Fitting a minibinder to a DUF86 protein

A histidine flanked by small and aliphatic side chains marks a largely helical site on the target, a DUF86 domain-containing protein from Skermanella. Every structure and effect described here is predicted, and none rests on a binding measurement.

Target sequence: MSPSDRLALGHIRDACGLIESFVGTLDATGFENDRRSISAVAYQMIIVGEATKRLSMVFRDQHGGINWRSIAGTLDVLVHDFQNLDVIILWRAATRHVPALGSAVAGMLEPVMPAAT

Starting minibinder, 93 residues: SIPNEINFMFLYLFLLSELKKRGFNGIKVELINLGNDKFELIFRYKGKTEYVTVDASKIKDIDAAHKRVREIVEGNSEEEAAKKLIEFFESFN

Predicted structure:
């Protein structure tokens, strides 16, 4: 894994973590009525999409089970026009898709633990 | 598998975004994760409810699936788009 791929994965992981934090304990109704959280989550979705685009072809081939192009393309479509953003779609992404992606990326960044000395 | 589930979940999110972009507010689609790469899509349109079971492991080209979803949504009326989306996802059962 190149240093640039590790950096991009770090940005994805960190943005996913921020999204989870901004959602916090809000339910769907609470999120819909919290313009700060909506804006913060949407901005971090942009970061996830842009960082995904920076992953090298070598990295994508090594982790080709996940379709990184489709993830980036989907996030682009979702956040393309914030003023017409469907808050329910954003909520589903933030509570279902982001934790799944963030967990997968965190697993790719975890070093193999050295054998017990 | 985690990759298959992530790929399909993002395809579903893409579907919702395309429906919204086209203004197809009369189509509602819910997703239930059944485990083992299996999902249920629940389409509600024109007073109908249709249940589609999808095996995400049978989607061999997820990029083609995104393209097909967009083609269906952009190229059809609301009711025809719902019917063609159901047909498309049923092909992965």
């Amino acid at each position: 894994m190149s240093p640039s791929d590790r950096l991009a994965l770090g940005h994805i992981r960190d943005a996913c973590g921020l999204i989870e934090s901004f959602v916090g304990t809000l339910d769907a109704t609470g999120f819909e009525n919290d313009r700060r959280s909506i804006s913060a989550v949407a901005y971090q979705m942009i970061i996830v999409g842009e960082a995904t685009k920076r992953l090298s072809m070598v990295f994508r081939d090594q982790h080709g089970g996940i379709n990184w192009r489709s993830i980036a393309g989907t996030l682009d479509v979702l956040v393309h026009d914030f003023q017409n953003l469907d808050v329910i779609i954003l909520w589903r992404a933030a509570t279902r898709h982001v934790p799944a992606l963030g967990s997968a990326v965190a697993g790719m960044l975890e070093p193999v633990m050295p054998a017990a000395t | 598998s985690i990759p298959n589930e992530i790929n399909f979940m993002f395809l579903y999110l893409f579907l919702l975004s395309e429906l919204k972009k086209r203004g197809f507010n009369g189509i509602k689609v819910e997703l239930i994760n059944l485990g083992n790469d299996k999902f249920e899509l629940i389409f509600r349109y024109k007073g109908k409810t249709e249940y589609v079971t999808v095996d995400a492991s049978k989607i061999k080209d997820i990029d083609a699936a995104h393209k097909r979803v967009r083609e269906i949504v952009e190229g059809n009326s609301e009711e025809e788009a719902a019917k063609k989306l159901i047909e498309f996802f049923e092909s992965f059962n």

The histidine is target H97, and the binder's first helix lays M9, F10 and L13 against it. The second helix meets target N67, R69 and S70. Substitutions always refer to the binder, and each mutant is compared with the reference, the best design so far.

The first mutant is P3N/F10K/K20E. Binder P3 rests on target G65 and I66, F10 lies among target I71, T74, L75, H97 and L101, and K20 forms a salt bridge with target D86. Predicted affinity falls steeply, and no reliable bound structure emerges. Burying lysine among nonpolar groups and facing aspartate with glutamate are both plausible costs.

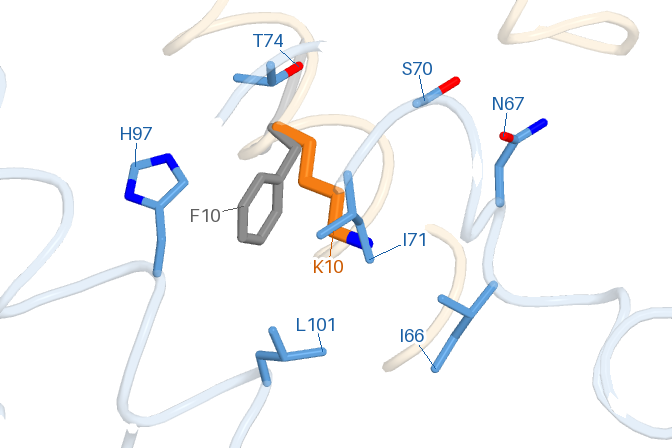
F10K is overlaid on the earlier pose near target I71 and H97, with the old side chain gray, the new one orange and target residues blue. In every panel, a dashed line is a polar contact in that particular model; only those that persist from model to model count as bonds in the text.

P3S/L13F replaces the same proline and a leucine that touches target T74, I89, A93 and H97. This mutant is less likely to bind, by the model. Its placement is uncertain, but the ring may crowd the leucine's space, or serine may loosen the start of the helix.

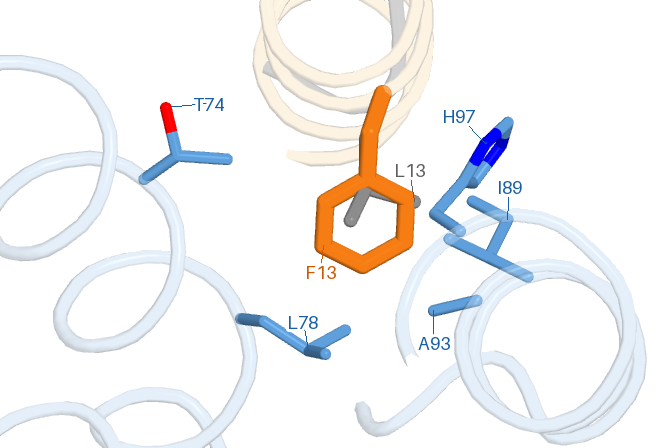
L13F is shown with target T74, I89, A93 and H97.

In S17T/K48E, the original serine grazes target V77, L78 and I89, while the lysine, on the third strand, has no lasting target contact. Predicted affinity rises sharply, and the mutant becomes the reference. T17 settles against target V77, although some contacts elsewhere lapse. Its extra methyl group may improve the fit, but K48E could also contribute.

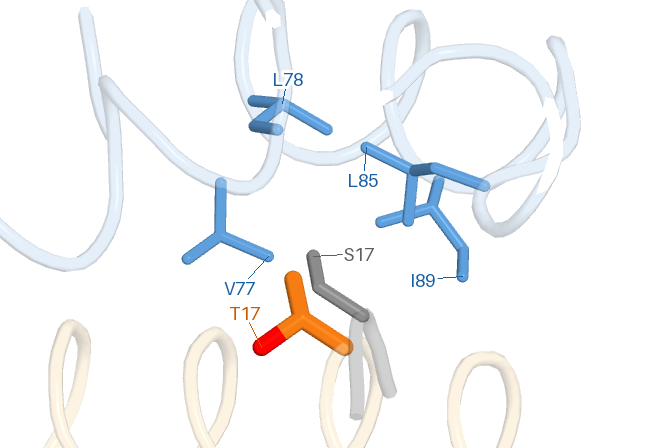
S17T appears beside target V77, L78 and I89.

L16M/R44S/H66Y changes a leucine on target I89, a strand arginine outside the interface and a histidine on target S70. The set is predicted to be harmless but brings no gain, so the reference stays. M16 also reaches target R92 and Y66 keeps the histidine's partner, suggesting that added contact need not add stability.

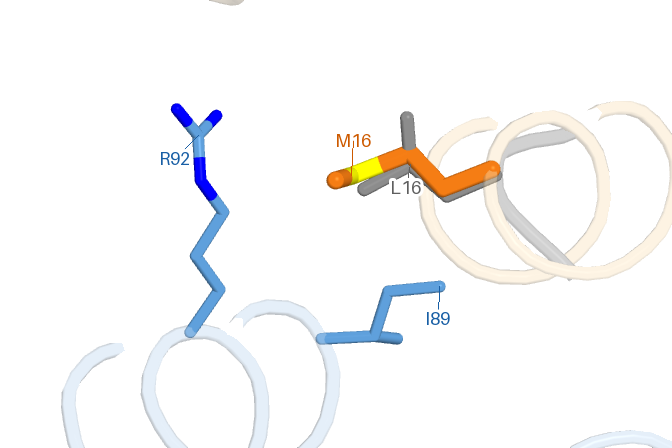
L16M is drawn with target I89 and R92.

P3D/F14Y/T17S alters the proline on target G65 and I66, a phenylalanine skimming target T74, and the threonine on target V77. The combination is predicted to destabilize the complex greatly. Yet D3 and S17 keep those partners and Y14 leans on target T74, so contacts do not explain the loss. Charge at position 3 or the missing methyl at 17 might.

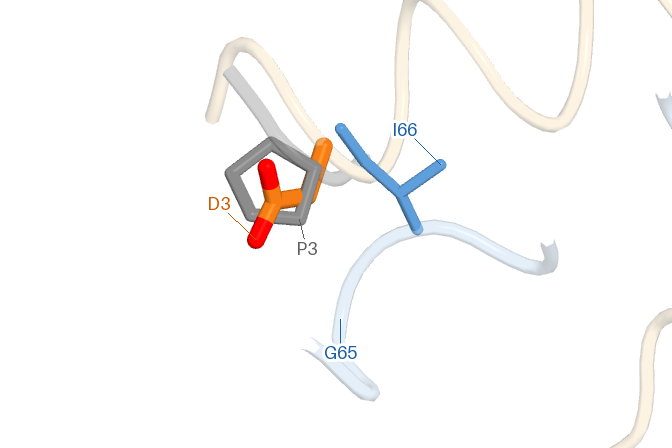
P3D is shown against target G65 and I66.

H66K/L85A replaces the histidine on target S70 and a third-helix leucine with no persistent target partner. By the model, binding becomes far less likely, with no dependable arrangement of the chains. Lysine may be a poor substitute for the ring, or alanine may weaken the binder's own packing.

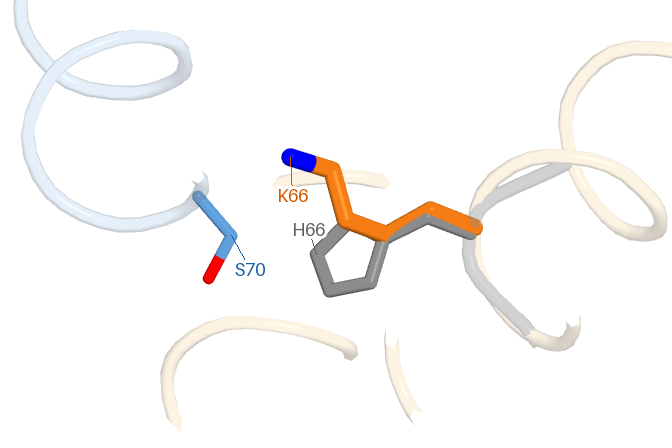
H66K is superimposed on the earlier pose beside target S70.

Next comes I6K/F14L/I62T. Binder I6 contacts target I66 and A100, F14 brushes target T74, and I62 rests on target N67. Predicted affinity drops a long way, and the binder cannot be placed with confidence. Lysine on a nonpolar patch is a likely cause, though its effect is not isolated.

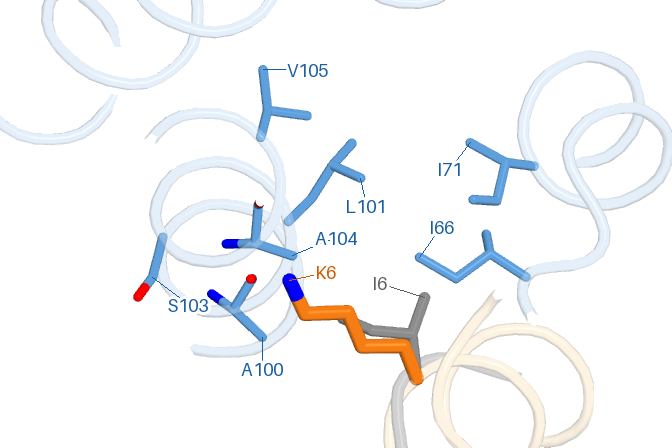
I6K is overlaid on the earlier pose near target I66, A100 and A104.

D63E/H66Y acts on the second helix, where the aspartate hydrogen-bonds to target N67 and pairs with target R69, and the histidine meets target S70. Predicted affinity is essentially unchanged, and neither substitution is kept. E63 retains the hydrogen bond but trades the salt bridge for packing on target N67, perhaps an even exchange. Y66 stays on target S70.

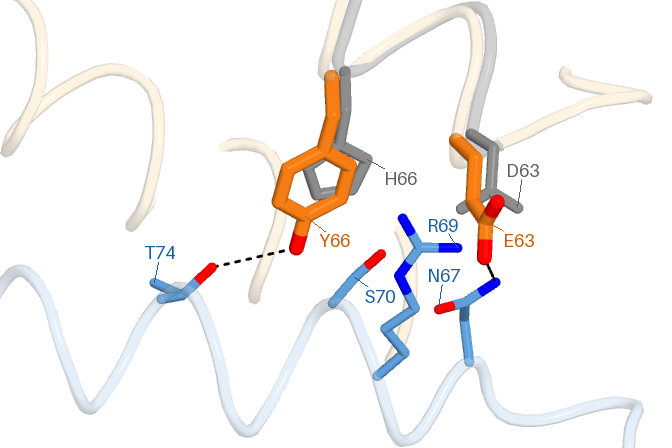
D63E and H66Y appear with target N67, R69, S70 and T74.

I2V/L16V shortens an isoleucine just reaching target A104 and the leucine on target I89. The model finds this mutant about as likely to bind, and the reference stands. Both valines keep the same neighbors, which suggests that these positions can spare a carbon.

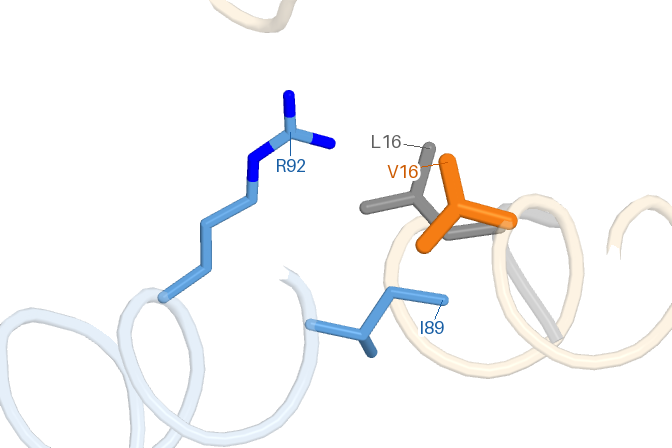
L16V is shown beside target I89 and R92.

In M9F/E30Y, the methionine lies along target R96, H97 and A100, with a backbone hydrogen bond to that histidine, while the strand glutamate lightly touches target R92. The pair is predicted to be very harmful. No trustworthy complex results, possibly because a rigid ring cannot follow methionine's path, or because a negative charge near the arginine is lost.

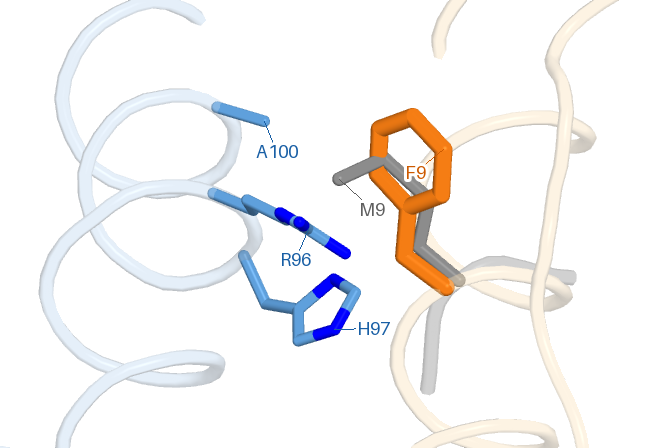
M9F is drawn with target R96, H97 and A100.

N7Y/T17I replaces an asparagine that touches target I66 and hydrogen-bonds to the backbone of target G65 and N67, along with the threonine on target V77. Predicted affinity falls sharply, and the binding geometry is unresolved. Tyrosine probably cannot reproduce the compact amide's bonds, although isoleucine may also crowd its site.

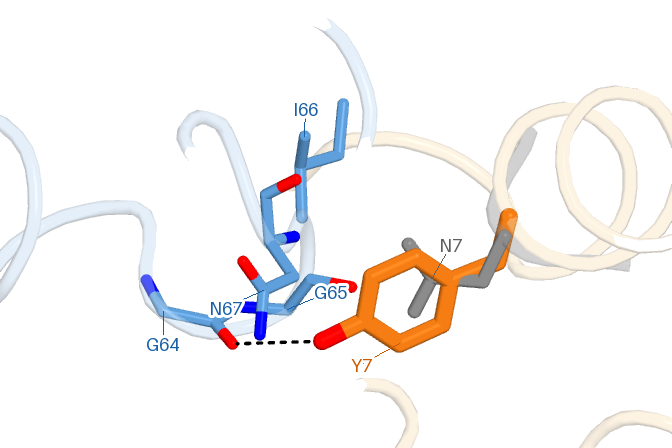
N7Y appears next to target G65, I66 and N67.

M9L/F10H changes the methionine spanning target R96, H97 and A100 and the phenylalanine on target I71, L75 and H97. This mutant is much less likely to bind, by the model. L9 holds only target R96, and H10 gains a hydrogen bond to target H97 but leaves target L75. The new bond apparently cannot repay the lost nonpolar packing.

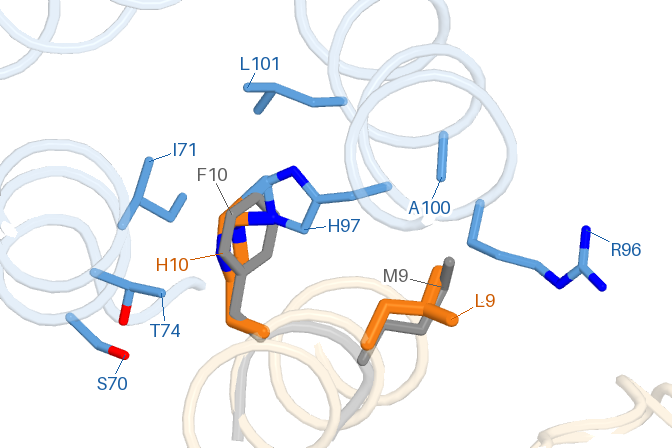
M9L and F10H are shown with target I71, R96, H97 and A100.

F14Y/E18M/D63E alters the phenylalanine skimming target T74, a glutamate with no regular target partner, and the aspartate bonded to target N67 and R69. Together they are predicted to stabilize the complex, and this mutant becomes the reference. Y14 lies against target T74 and V77, M18 joins it on that valine, and E63 keeps the polar bonds while adding packing. Fuller coverage of the valine is a reasonable explanation, though the credit cannot be divided.

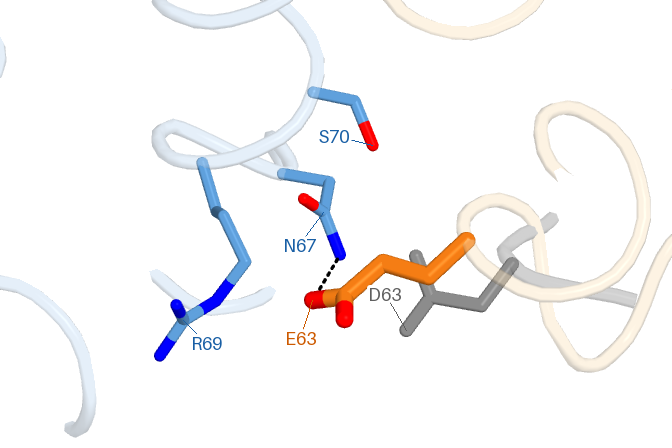
D63E is drawn beside target N67, R69 and S70.

L16M/L31E/T53L changes the leucine on target I89, a strand leucine grazing target R96, and a threonine outside the interface. Predicted affinity holds level, so the reference is retained. M16 again extends to target R92, while E31 only brushes target R92 and R96, perhaps too loosely for its charge to matter.

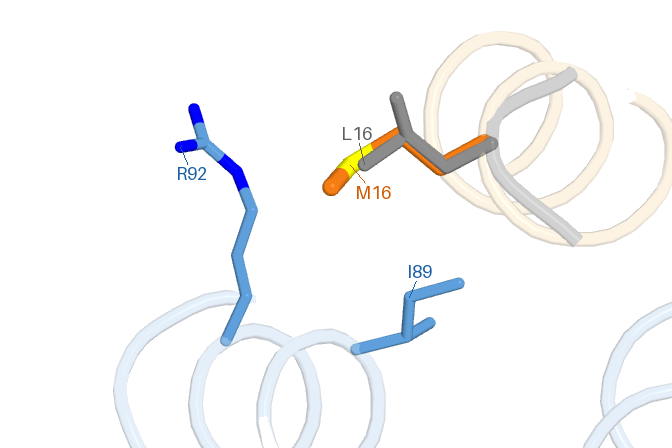
L16M appears with target I89 and R92.

P3V/F10V/L13V replaces the proline on target G65 and I66 and the phenylalanine and leucine that share target T74 and H97. A large destabilization is predicted, with no convincing docked structure. Valine is short and branches close to the backbone, so it probably leaves gaps and suits the helix poorly.

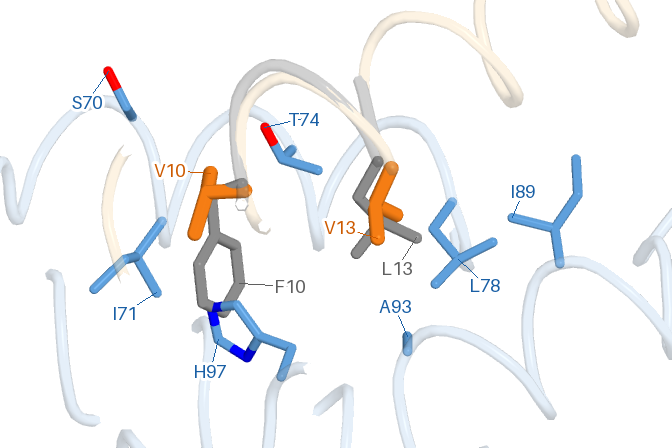
F10V and L13V are shown among target I71, T74, A93 and H97.

L16M/H66Y revisits the leucine on target I89 and the histidine on target S70, which in this reference also hydrogen-bonds to target T74. Predicted affinity falls. Y66 preserves both interactions and M16 adds target R92, so the contacts offer no explanation. The same pair appears neutral alongside R44S in the earlier reference, suggesting that context matters.

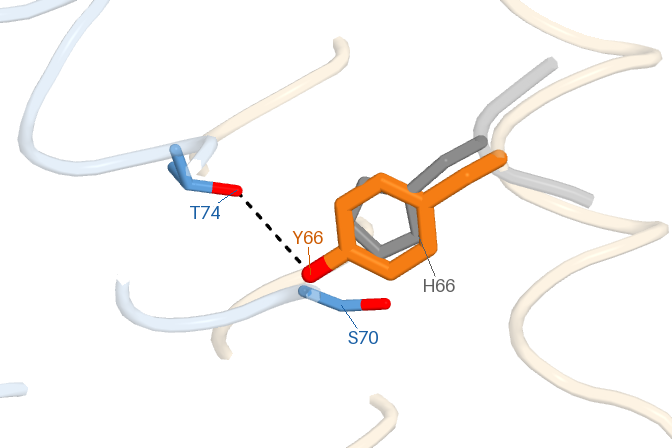
H66Y is drawn with target S70 and T74.

I6V/N7H/L16E changes the isoleucine on target I66 and A100, the asparagine bonded to the target's loop backbone, and the leucine on target I89. The set is predicted to be severely harmful. H7 keeps the backbone bonds and E16 forms a salt bridge with target R92, but binder Y12 loses its hydrogen bond to that arginine and V6 scarcely reaches the target. These losses may outweigh the new ion pair.

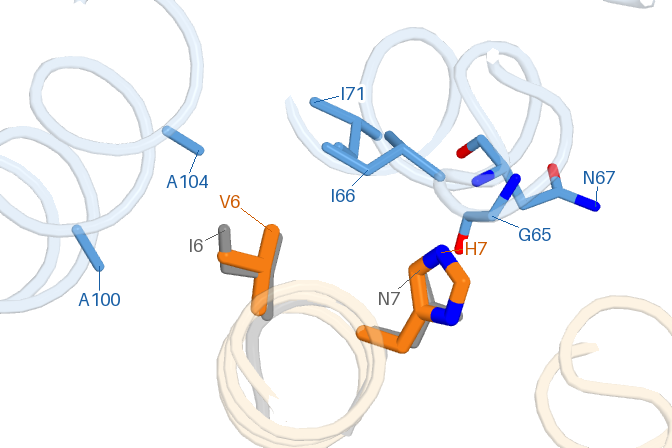
I6V and N7H appear near target G65, I66, N67 and A100.

M18E/F24H/E48K replaces the methionine on target V77 and two residues without sustained target contact. Binding is less likely, by the model. E18 only grazes the valine, and binder Y14 loses its hold there too. This fits a benefit from covering target V77, although the other substitutions could act through the binder's fold or charge.

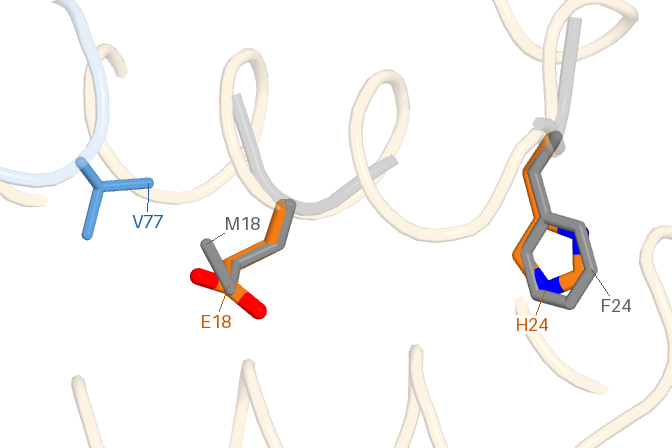
M18E and F24H are shown with target V77.

L13Y/L31Q/I62M alters the leucine among target T74, I89, A93 and H97, the leucine near target R96, and the isoleucine on target N67. Predicted affinity falls heavily. Y13 hydrogen-bonds to target H97, while binder M9 loses its backbone bond to that residue and its packing on target R96. Since M62 keeps its partner and Q31 stays peripheral, the bulky tyrosine may be displacing the first helix.

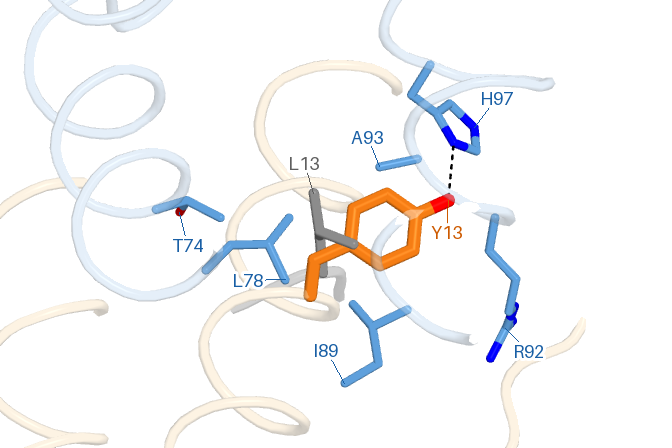
L13Y is drawn among target I89, R92, A93 and H97.

The best design overall carries F14Y/S17T/E18M/K48E/D63E. By the model it is far more likely to bind than the starting design, and its interface is confidently predicted.

Final sequence: SIPNEINFMFLYLYLLTMLKKRGFNGIKVELINLGNDKFELIFRYKGETEYVTVDASKIKDIEAAHKRVREIVEGNSEEEAAKKLIEFFESFN

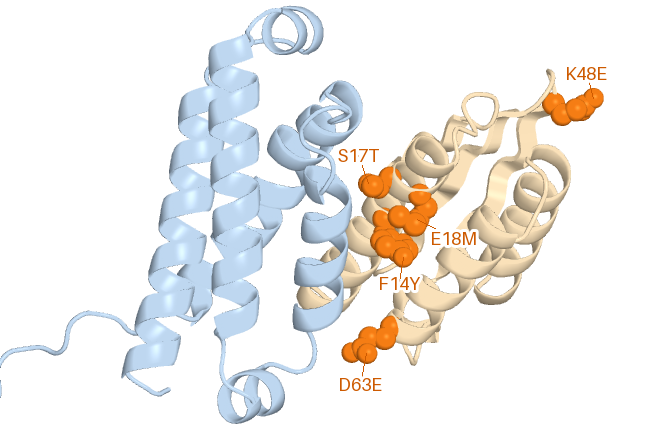
The final complex has the target in pale blue and the binder in pale orange, with side chains that differ from the start as orange spheres.

For this target, the predictions favor a closely fitted nonpolar helix face around target H97, with isoleucine at binder position 6, flexible methionine at 9, phenylalanine at 10 and leucine at 13. They favor binder P3 and the small amide of N7 against the target's loop, and binder Y14, T17 and M18 over target V77. Polar partners complete the rim: binder Y12 and E30 meet target R92, binder K20 meets target D86, and an acid at binder position 63 meets target N67 and R69.

Binder positions 2 and 16 appear to accept smaller nonpolar side chains, whereas replacing binder H66 brings no predicted benefit. Because the substitutions come in groups, these preferences remain inferences. The predictions chiefly discourage adding charge, shrinking side chains or introducing bulkier rings among binder positions 6, 9, 10 and 13, even when a new hydrogen bond comes with the change.